The target is gluconokinase from Thermomonosporaceae, an enzyme that phosphorylates gluconate.

Target sequence: MGGGDLPVRVIVVMGVAGCGKTTVGRLLASRLGVDYAEGDDFHTPANVRKMADGTPLTDADRRPWLKAIESWITGRLESGRPAVVACSALKRAYREMLGLGRPGVALVYLNADRTTLEARLHQRPGHFFRANMLAGQFADLEPPTRDEALWVDAGNPLPEIVAEITEGMARRYPPAG

The site combines a nonpolar patch (L27, P157, L158, P159), a loop running into a helix (G18 to T23), and several arginines (R26, R31, R120, R124, R130). A 79-residue minibinder faces it with two helices and the loop between them.

Starting binder: MRTVTRRFRDRDGREREFRGDAAPADADFLSELLNIFLDKDGYVKQDDDDGIAGLYEYAPQANMTEEARRELLAAADLL

Predicted structure:
């Protein structure tokens, strides 16, 4: 069986904080009838404490987090159980550690304008950690290439975002004949 | 028009109800969206407030009456 025999099993929804990864990911998973996983749930307790304290994570801190997500993705590929996972995946090195280029894995990039995301933060006044995290996330962001990921405008209406993902996946990863 | 109803728990734990009219396809979307943010008991699924930002952003995309829009914003303010 060649690579064309492996349908998309896992969709990774990436983007900076506040771009809609969780909302898009949950709605997408619900409409596809598949499991949803929140990438931030895979952090070690030490990382959770650092983020709660406002301490930036290092690349060394992120390695076990990325490994845990990668192992989960591999389990889905091996079991044939499709899923959606939201993960910021901001740097190319992180995406490589997650194995996002392999058959059965699709990457969606929710492209969001910083001004739009800052406006969304006004819905949650006074949360310094979220604002600080956003600035750091844009500093870390290495956008994927158009070959690497399906680019979707996070400013579009939500039903259109989910439809574009579904249609774009069908075009980029056609089912095996 | 269809009436969307959804029970939820406000920040004080009191049971409340959203009630609003929307076009049939938009009523389904709004119901689906509310179920993304609220668990089966009506609590916000992510208590760190990041979850409900999407409610302010995406719910107004539903074609609903002015009264339903006001009720939605009032409900969101209680979460």
């Amino acid at each position: 069986m060649g690579g064309g025999d492996l349908p998309v099993r896992v969709i990774v929804v990436m983007g900076v904080a506040g771009c809609g990864k969780t909302t898009v990911g949950r709605l997408l998973a619900s409409r596809l009838g598949v499991d949803y996983a929140e990438g931030d749930d895979f952090h070690t307790p030490a990382n959770v404490r650092k983020m709660a304290d406002g301490t930036p994570l290092t690349d060394a801190d992120r390695r076990p987090w990325l490994k845990a997500i990668e192992s989960w993705i591999t389990g889905r590929l091996e079991s044939g159980r499709p899923a959606v996972v939201a993960c910021s995946a901001l740097k190319r090195a992180y995406r490589e550690m997650l194995g996002l280029g392999r058959p059965g894995v699709a990457l969606v990039y929710l492209n969001a304008d910083r001004t739009t995301l800052e406006a969304r933060l006004h819905q949650r006044p006074g949360h310094f950690f979220r604002a600080n995290m956003l600035a750091g996330q844009f500093a870390d962001l290495e956008p994927p290439t158009r070959d690497e990921a399906l680019w979707v405008d996070a400013g579009n209406p939500l039903p259109e975002i989910v439809a574009e993902i579904t249609e774009g996946m069908a075009r980029r990863y056609p089912p095996a004949g | 028009m269809r009436t969307v109803t959804r029970r939820f728990r406000d920040r004080d734990g009191r049971e409340r109800e959203f009630r609003g009219d929307a076009a049939p396809a938009d009523a389904d979307f709004l119901s689906e969206l509310l179920n993304i943010f609220l668990d089966k008991d009506g609590y916000v699924k992510q208590d760190d407030d990041d979850g409900i930002a999407g409610l302010y952003e995406y719910a107004p995309q539903a074609n609903m009456t002015e009264e339903a829009r006001r009720e939605l914003l009032a409900a969101a303010d209680l979460l």

Nothing here is measured: the structures are computed, and every binding outcome is inferred from them. All substitutions are in the binder, and each mutant is made from, and compared with, the best design so far.

## Mutant 1

Q: In helix 1, E32 touches target L27 and forms a salt bridge with R31. In helix 2, D49 grazes target R124 and R130. What do E32D and D49G do?

A: Predicted binding is weaker, with no reliable pose. The shorter aspartate may struggle to reach target R31, and glycine may loosen helix 2.

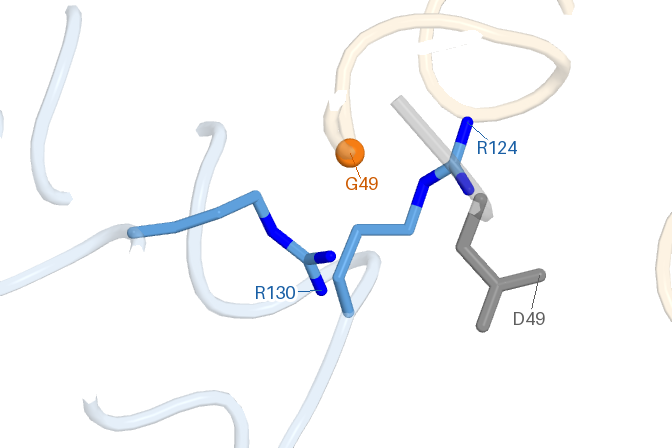
D49G laid onto the earlier pose near target R124 and R130, with the old side chain gray, the new orange and target residues blue. Here and below, any dashes link polar atoms that lie close in one sampled model; the text counts only contacts that most of the models share.

## Mutant 2

Q: Loop residue Q46 has no steady partner, while Y58 in helix 2 rests on target T23 and L158. What about Q46R with Y58W?

A: The modelled interaction is essentially unchanged. R46 touches target E38 and pairs with D41, but sits near positive R26. W58 contacts target P159, and binder A53 leaves target R124. Gains and losses may cancel, and neither substitution is kept.

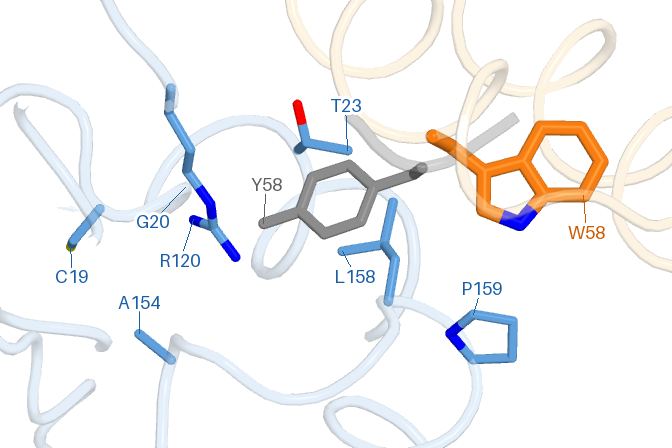
Y58W among target residues including T23, L158 and P159.

## Mutant 3

Q: I36 in helix 1 lies against target R26 and L27, while I52 in helix 2 lacks a steady contact. How do I36M and I52Y fare?

A: The pair is computed to be unfavorable, and the binder's placement is uncertain. Either longer side chain could fit poorly.

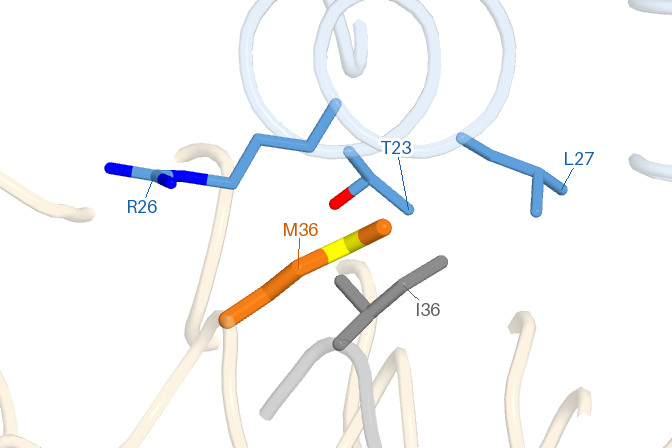
I36M beside target T23, R26 and L27.

## Mutant 4

Q: E32 pairs with target R31, and D49 skims target R124 and R130. What follows from E32W and D49Q?

A: The modelled interaction gets far weaker, leaving no dependable pose. Removing two negative charges plausibly suits this arginine-rich surface poorly.

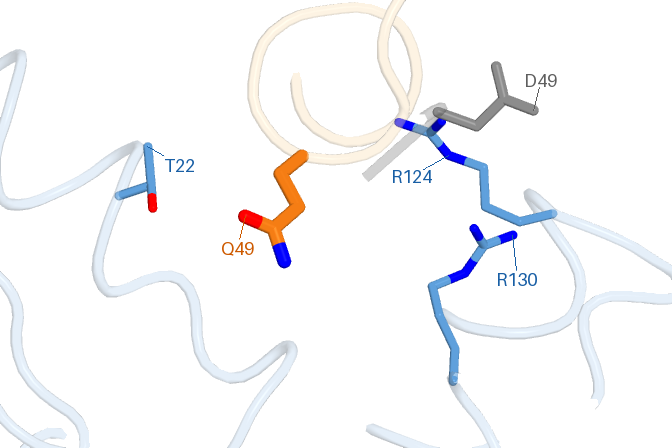
D49Q laid onto the earlier pose, with target T22, R124 and R130.

## Mutant 5

Q: I36 contacts target R26 and L27, and A53 in helix 2 touches target R124. What happens with I36V and A53D?

A: Predicted binding stays about level, so neither is kept. V36 retains both partners, suggesting that a smaller branched side chain suffices. D53 only brushes target R124 and H127, while binder Y56 settles against R124.

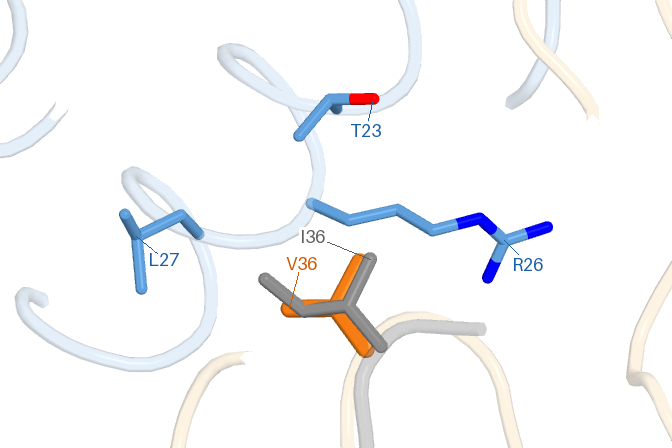
I36V beside target T23, R26 and L27.

## Mutant 6

Q: E32K replaces the acid paired with target R31, and D49N the one near target R124 and R130. What would you expect?

A: Predicted binding is far weaker, and no clear pose emerges. Lysine probably repels target R31, although the charge lost at binder position 49 may also matter.

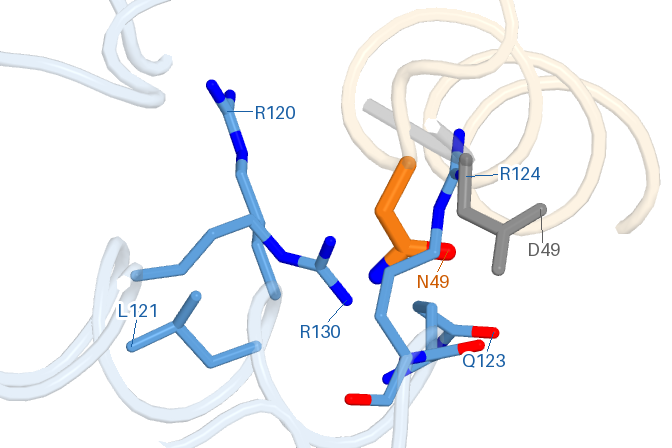
D49N laid onto the earlier pose, near target residues including R124 and R130.

## Mutant 7

Q: I36 leans on target R26 and L27, while G51 in helix 2 has no steady partner. How do I36F and G51A compare?

A: They are computed to be strongly unfavorable, with no trustworthy placement. Both add bulk, so crowding at either position is possible.

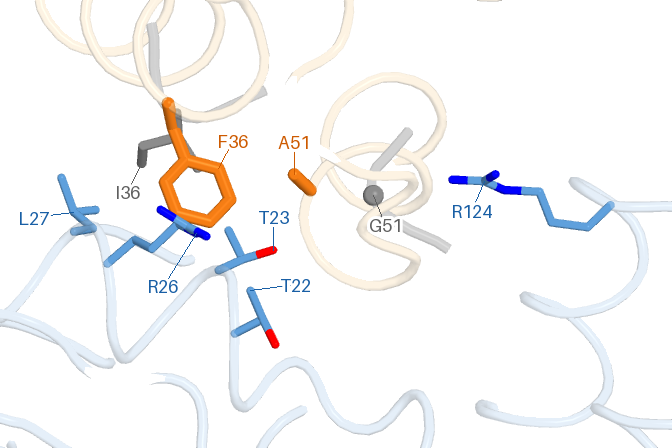
I36F and G51A laid onto the earlier pose, with target T22, T23, R26, L27 and R124.

## Mutant 8

Q: F37 in helix 1 just reaches target T23, and A53 rests on target R124. What do F37Y and A53D bring?

A: The modelled interaction gets stronger, and both carry forward. Y37 presses against target T23 and hydrogen-bonds to it, while D53 forms salt bridges with target R124 and R130. Binder D49 also pairs with target K21, and binder Y56 meets target R124. The new polar contacts probably help, though neither substitution is tested alone.

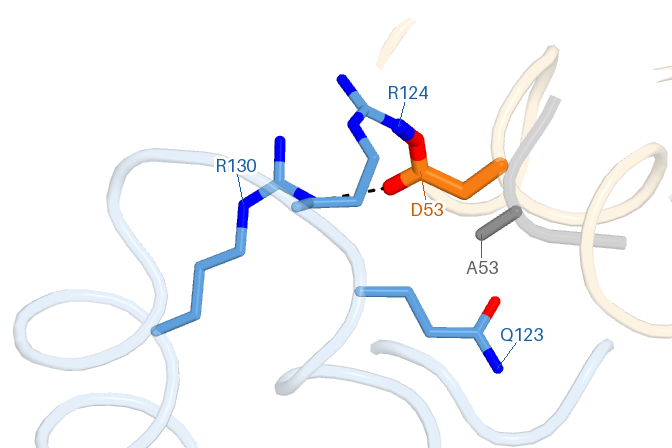
A53D with target Q123, R124 and R130.

## Mutant 9

Q: Y37 hydrogen-bonds to target T23, which G54 in helix 2 grazes. What is the effect of Y37I with G54A?

A: Predicted binding is stronger, making this the best design so far. I37 has no steady contact, and A54 only skims target T23 and L158. Elsewhere, binder F29 reaches target L27, binder E32 nestles against target R31, and binder D48 pairs with target R26. Binder D49 loses target K21, and binder Y58 leaves target T23 and L158. The substituted residues' own contacts do not explain the gain.

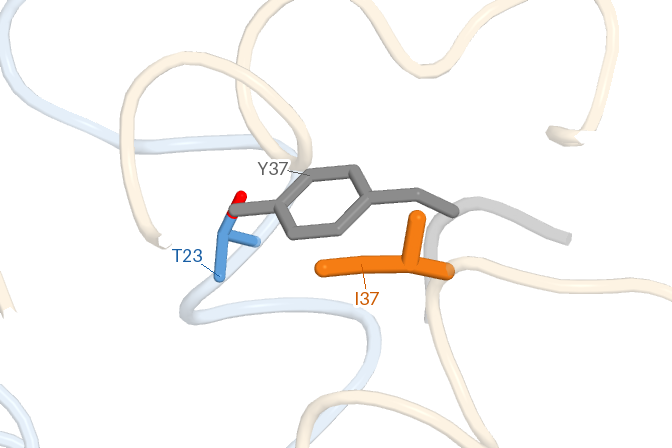
Y37I beside target T23.

## Mutant 10

Q: F29 in helix 1 covers target L27, L158 and P159. Loop residue D47 pairs with target R26, near the target acids E38 and D41. What about F29V and D47P?

A: The modelled interaction gets much weaker, without a reliable pose. Valine may underfill the nonpolar patch, while proline removes a charge and constrains the loop.

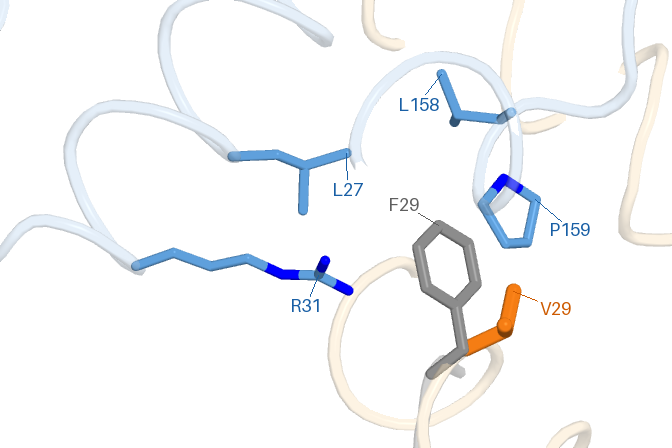
F29V laid onto the earlier pose, with target L27, R31, L158 and P159.

## Mutant 11

Q: E32 contacts target L27 and R31, and the G51 backbone now hydrogen-bonds to target T23. How do E32A and G51I fare?

A: The combination is computed to be highly unfavorable. A32 loses its salt bridge and merely brushes target L27, while I51 meets target T22 and R26. Binder D48 loses target R26 and lies near acidic target E38, although binder Q61 gains a hydrogen bond to the target L158 backbone. The lost salt bridges likely outweigh the gains.

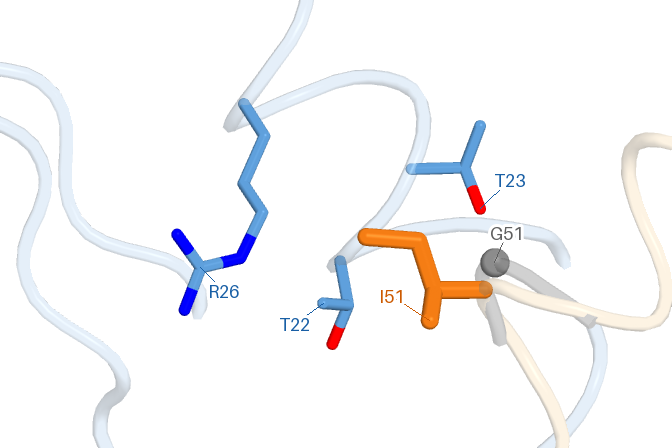
G51I with target T22, T23 and R26.

## Mutant 12

Q: F29 sits on the target's nonpolar patch, and E57 in helix 2 pairs with target R120. What do F29Y and E57D do?

A: Predicted binding is much weaker, and the pose is uncertain. Burying a hydroxyl among nonpolar groups may be costly, though the shorter acid could contribute.

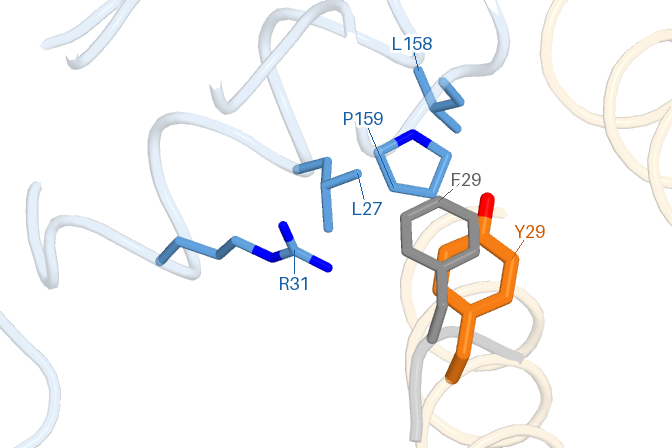
F29Y with target L27, R31, L158 and P159.

## Mutant 13

Q: F29 covers target L27, L158 and P159, while I36 touches target T23, R26 and L27. What follows from F29L and I36Q?

A: The modelled interaction gets far weaker, with no convincing placement. Leucine lacks the broad ring and glutamine is polar, so either could erode packing around target L27.

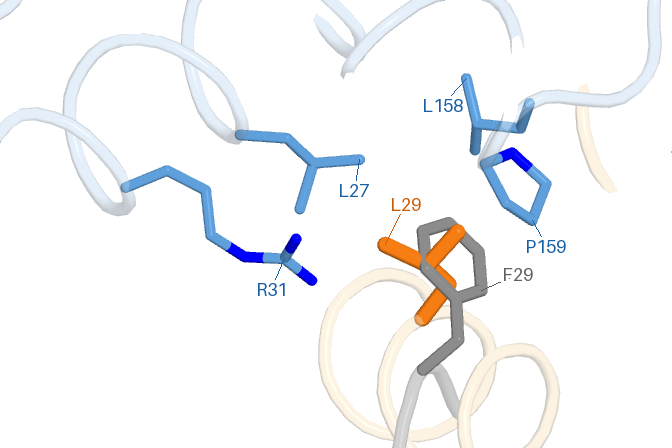
F29L with target L27, R31, L158 and P159.

## Mutant 14

Q: In helix 2, E57 pairs with target R120, and Q61 rests on target P157. What happens with E57D and Q61T?

A: Predicted binding is far weaker. D57 keeps the salt bridge, but T61 finds no steady partner, and binder D48 loses its pairing with target R26. This suggests that threonine is too short, without proving it responsible.

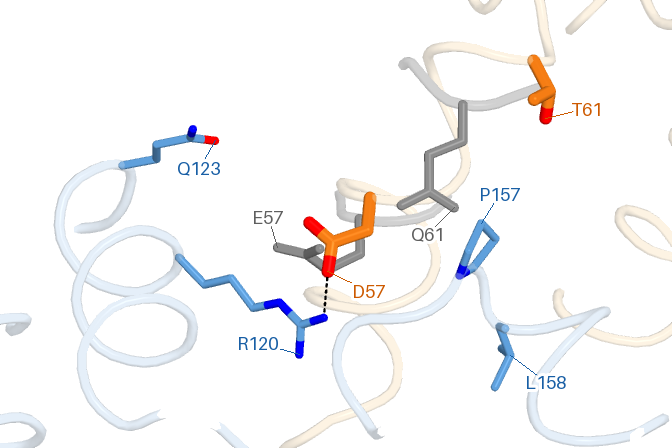
E57D and Q61T with target R120, Q123, P157 and L158.

## Mutant 15

Q: F29 occupies the nonpolar patch. D50 in helix 2 lies against target G20 and T22, hydrogen-bonding to the T22 backbone and, through its own backbone, to target T23. What about F29V with D50N?

A: These are computed to be strongly unfavorable, and the binder shifts. V29 keeps target L158 and P159 but loses L27, while N50 moves to target E38. Binder Y56, E57 and Y58 find new contacts, but G51 loses its hydrogen bond to target T23. The aspartate's charge may anchor this region, though the missing ring clouds that inference.

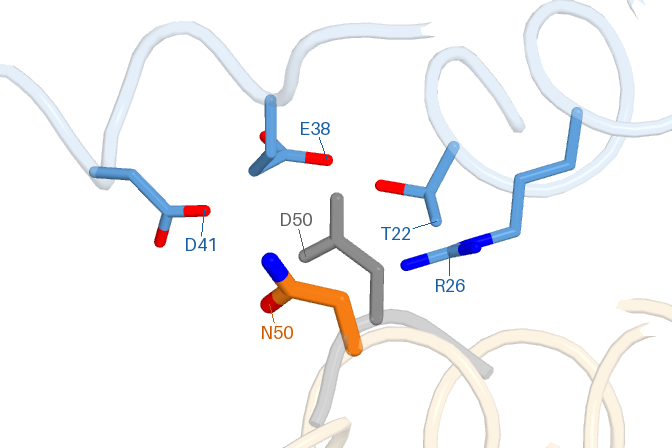
D50N with the old binder laid onto the new pose, near target T22, R26, E38 and D41.

## Mutant 16

Q: I36 touches target T23, R26 and L27, and E57 pairs with target R120. How do I36V and E57D fare together?

A: Predicted binding is stronger, and both are kept. V36 holds target R26 and L27 but leaves T23, and D57 preserves its salt bridge. No new contact explains the gain. It does suggest that F29Y and Q61T drive the losses seen earlier alongside E57D.

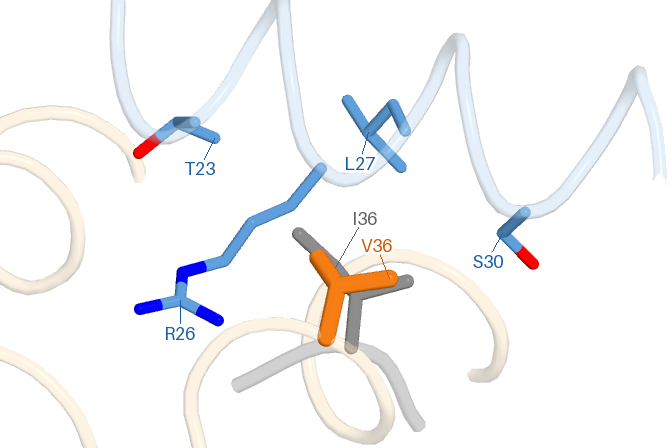
I36V with target T23, R26, L27 and S30.

## Mutant 17

Q: I37 has no steady partner, and Q46 grazes target R26. What do I37Y and Q46I change?

A: The modelled interaction gets stronger, so both carry forward. Y37 hydrogen-bonds to target T23 and leans on R26, while I46 makes no steady contact. The binder's V36 backbone gains a hydrogen bond to target R26, and positive binder K45 no longer sits against that arginine. Added hydrogen bonds and reduced repulsion may both help.

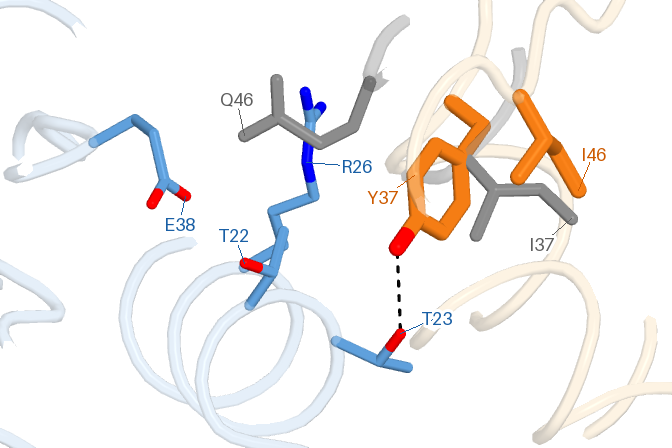
I37Y and Q46I with target T22, T23, R26 and E38.

## Mutant 18

Q: Neither T5 in strand 1 nor N63 in a loop steadily contacts the target. What do T5R and N63D do?

A: Predicted binding is about the same, probably because neither new residue engages the target. They are not kept.

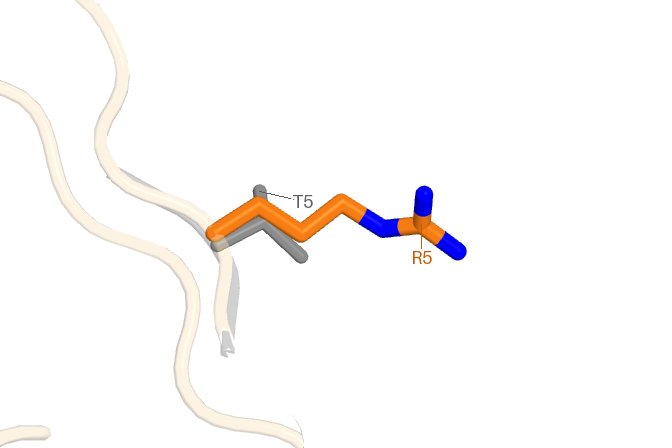
T5R, with no target residue close enough to be drawn.

## The resulting design

Mutant 17 is the best overall, with far stronger predicted binding than the start and a confidently modelled interface. It carries I36V, F37Y, Q46I, A53D, G54A and E57D.

Final binder: MRTVTRRFRDRDGREREFRGDAAPADADFLSELLNVYLDKDGYVKIDDDDGIDALYDYAPQANMTEEARRELLAAADLL

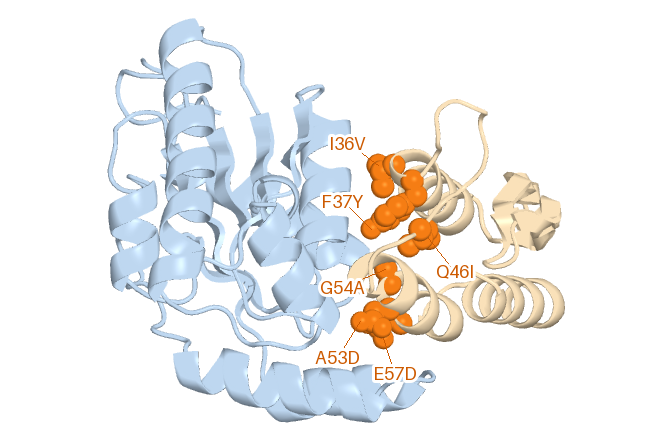
The final complex, with the target pale blue, the binder pale orange and side chains that differ from the start as orange spheres.

On helix 1, the predictions favor phenylalanine at 29 over target L27, L158 and P159, glutamate at 32 facing target R31, and compact, branched valine or isoleucine at 36. Tyrosine at 37 offers a hydrogen bond to target T23, though it is not essential.

On helix 2, they favor acids: D49 and D53 toward target R124 and R130, aspartate or glutamate at 57 toward target R120, and D50 against the backbone of target K21 and T22. Glycine at 51 lies close to target T23. Binder Y56 and Y58 add aromatic packing, and glutamine at 61 reaches target P157.

Because the substitutions come in pairs, individual blame remains an inference. Still, the predictions argue against replacing binder F29 or E32, placing long or polar side chains at 36, neutralizing the acids at 47, 49 or 50, enlarging G51, or shortening Q61.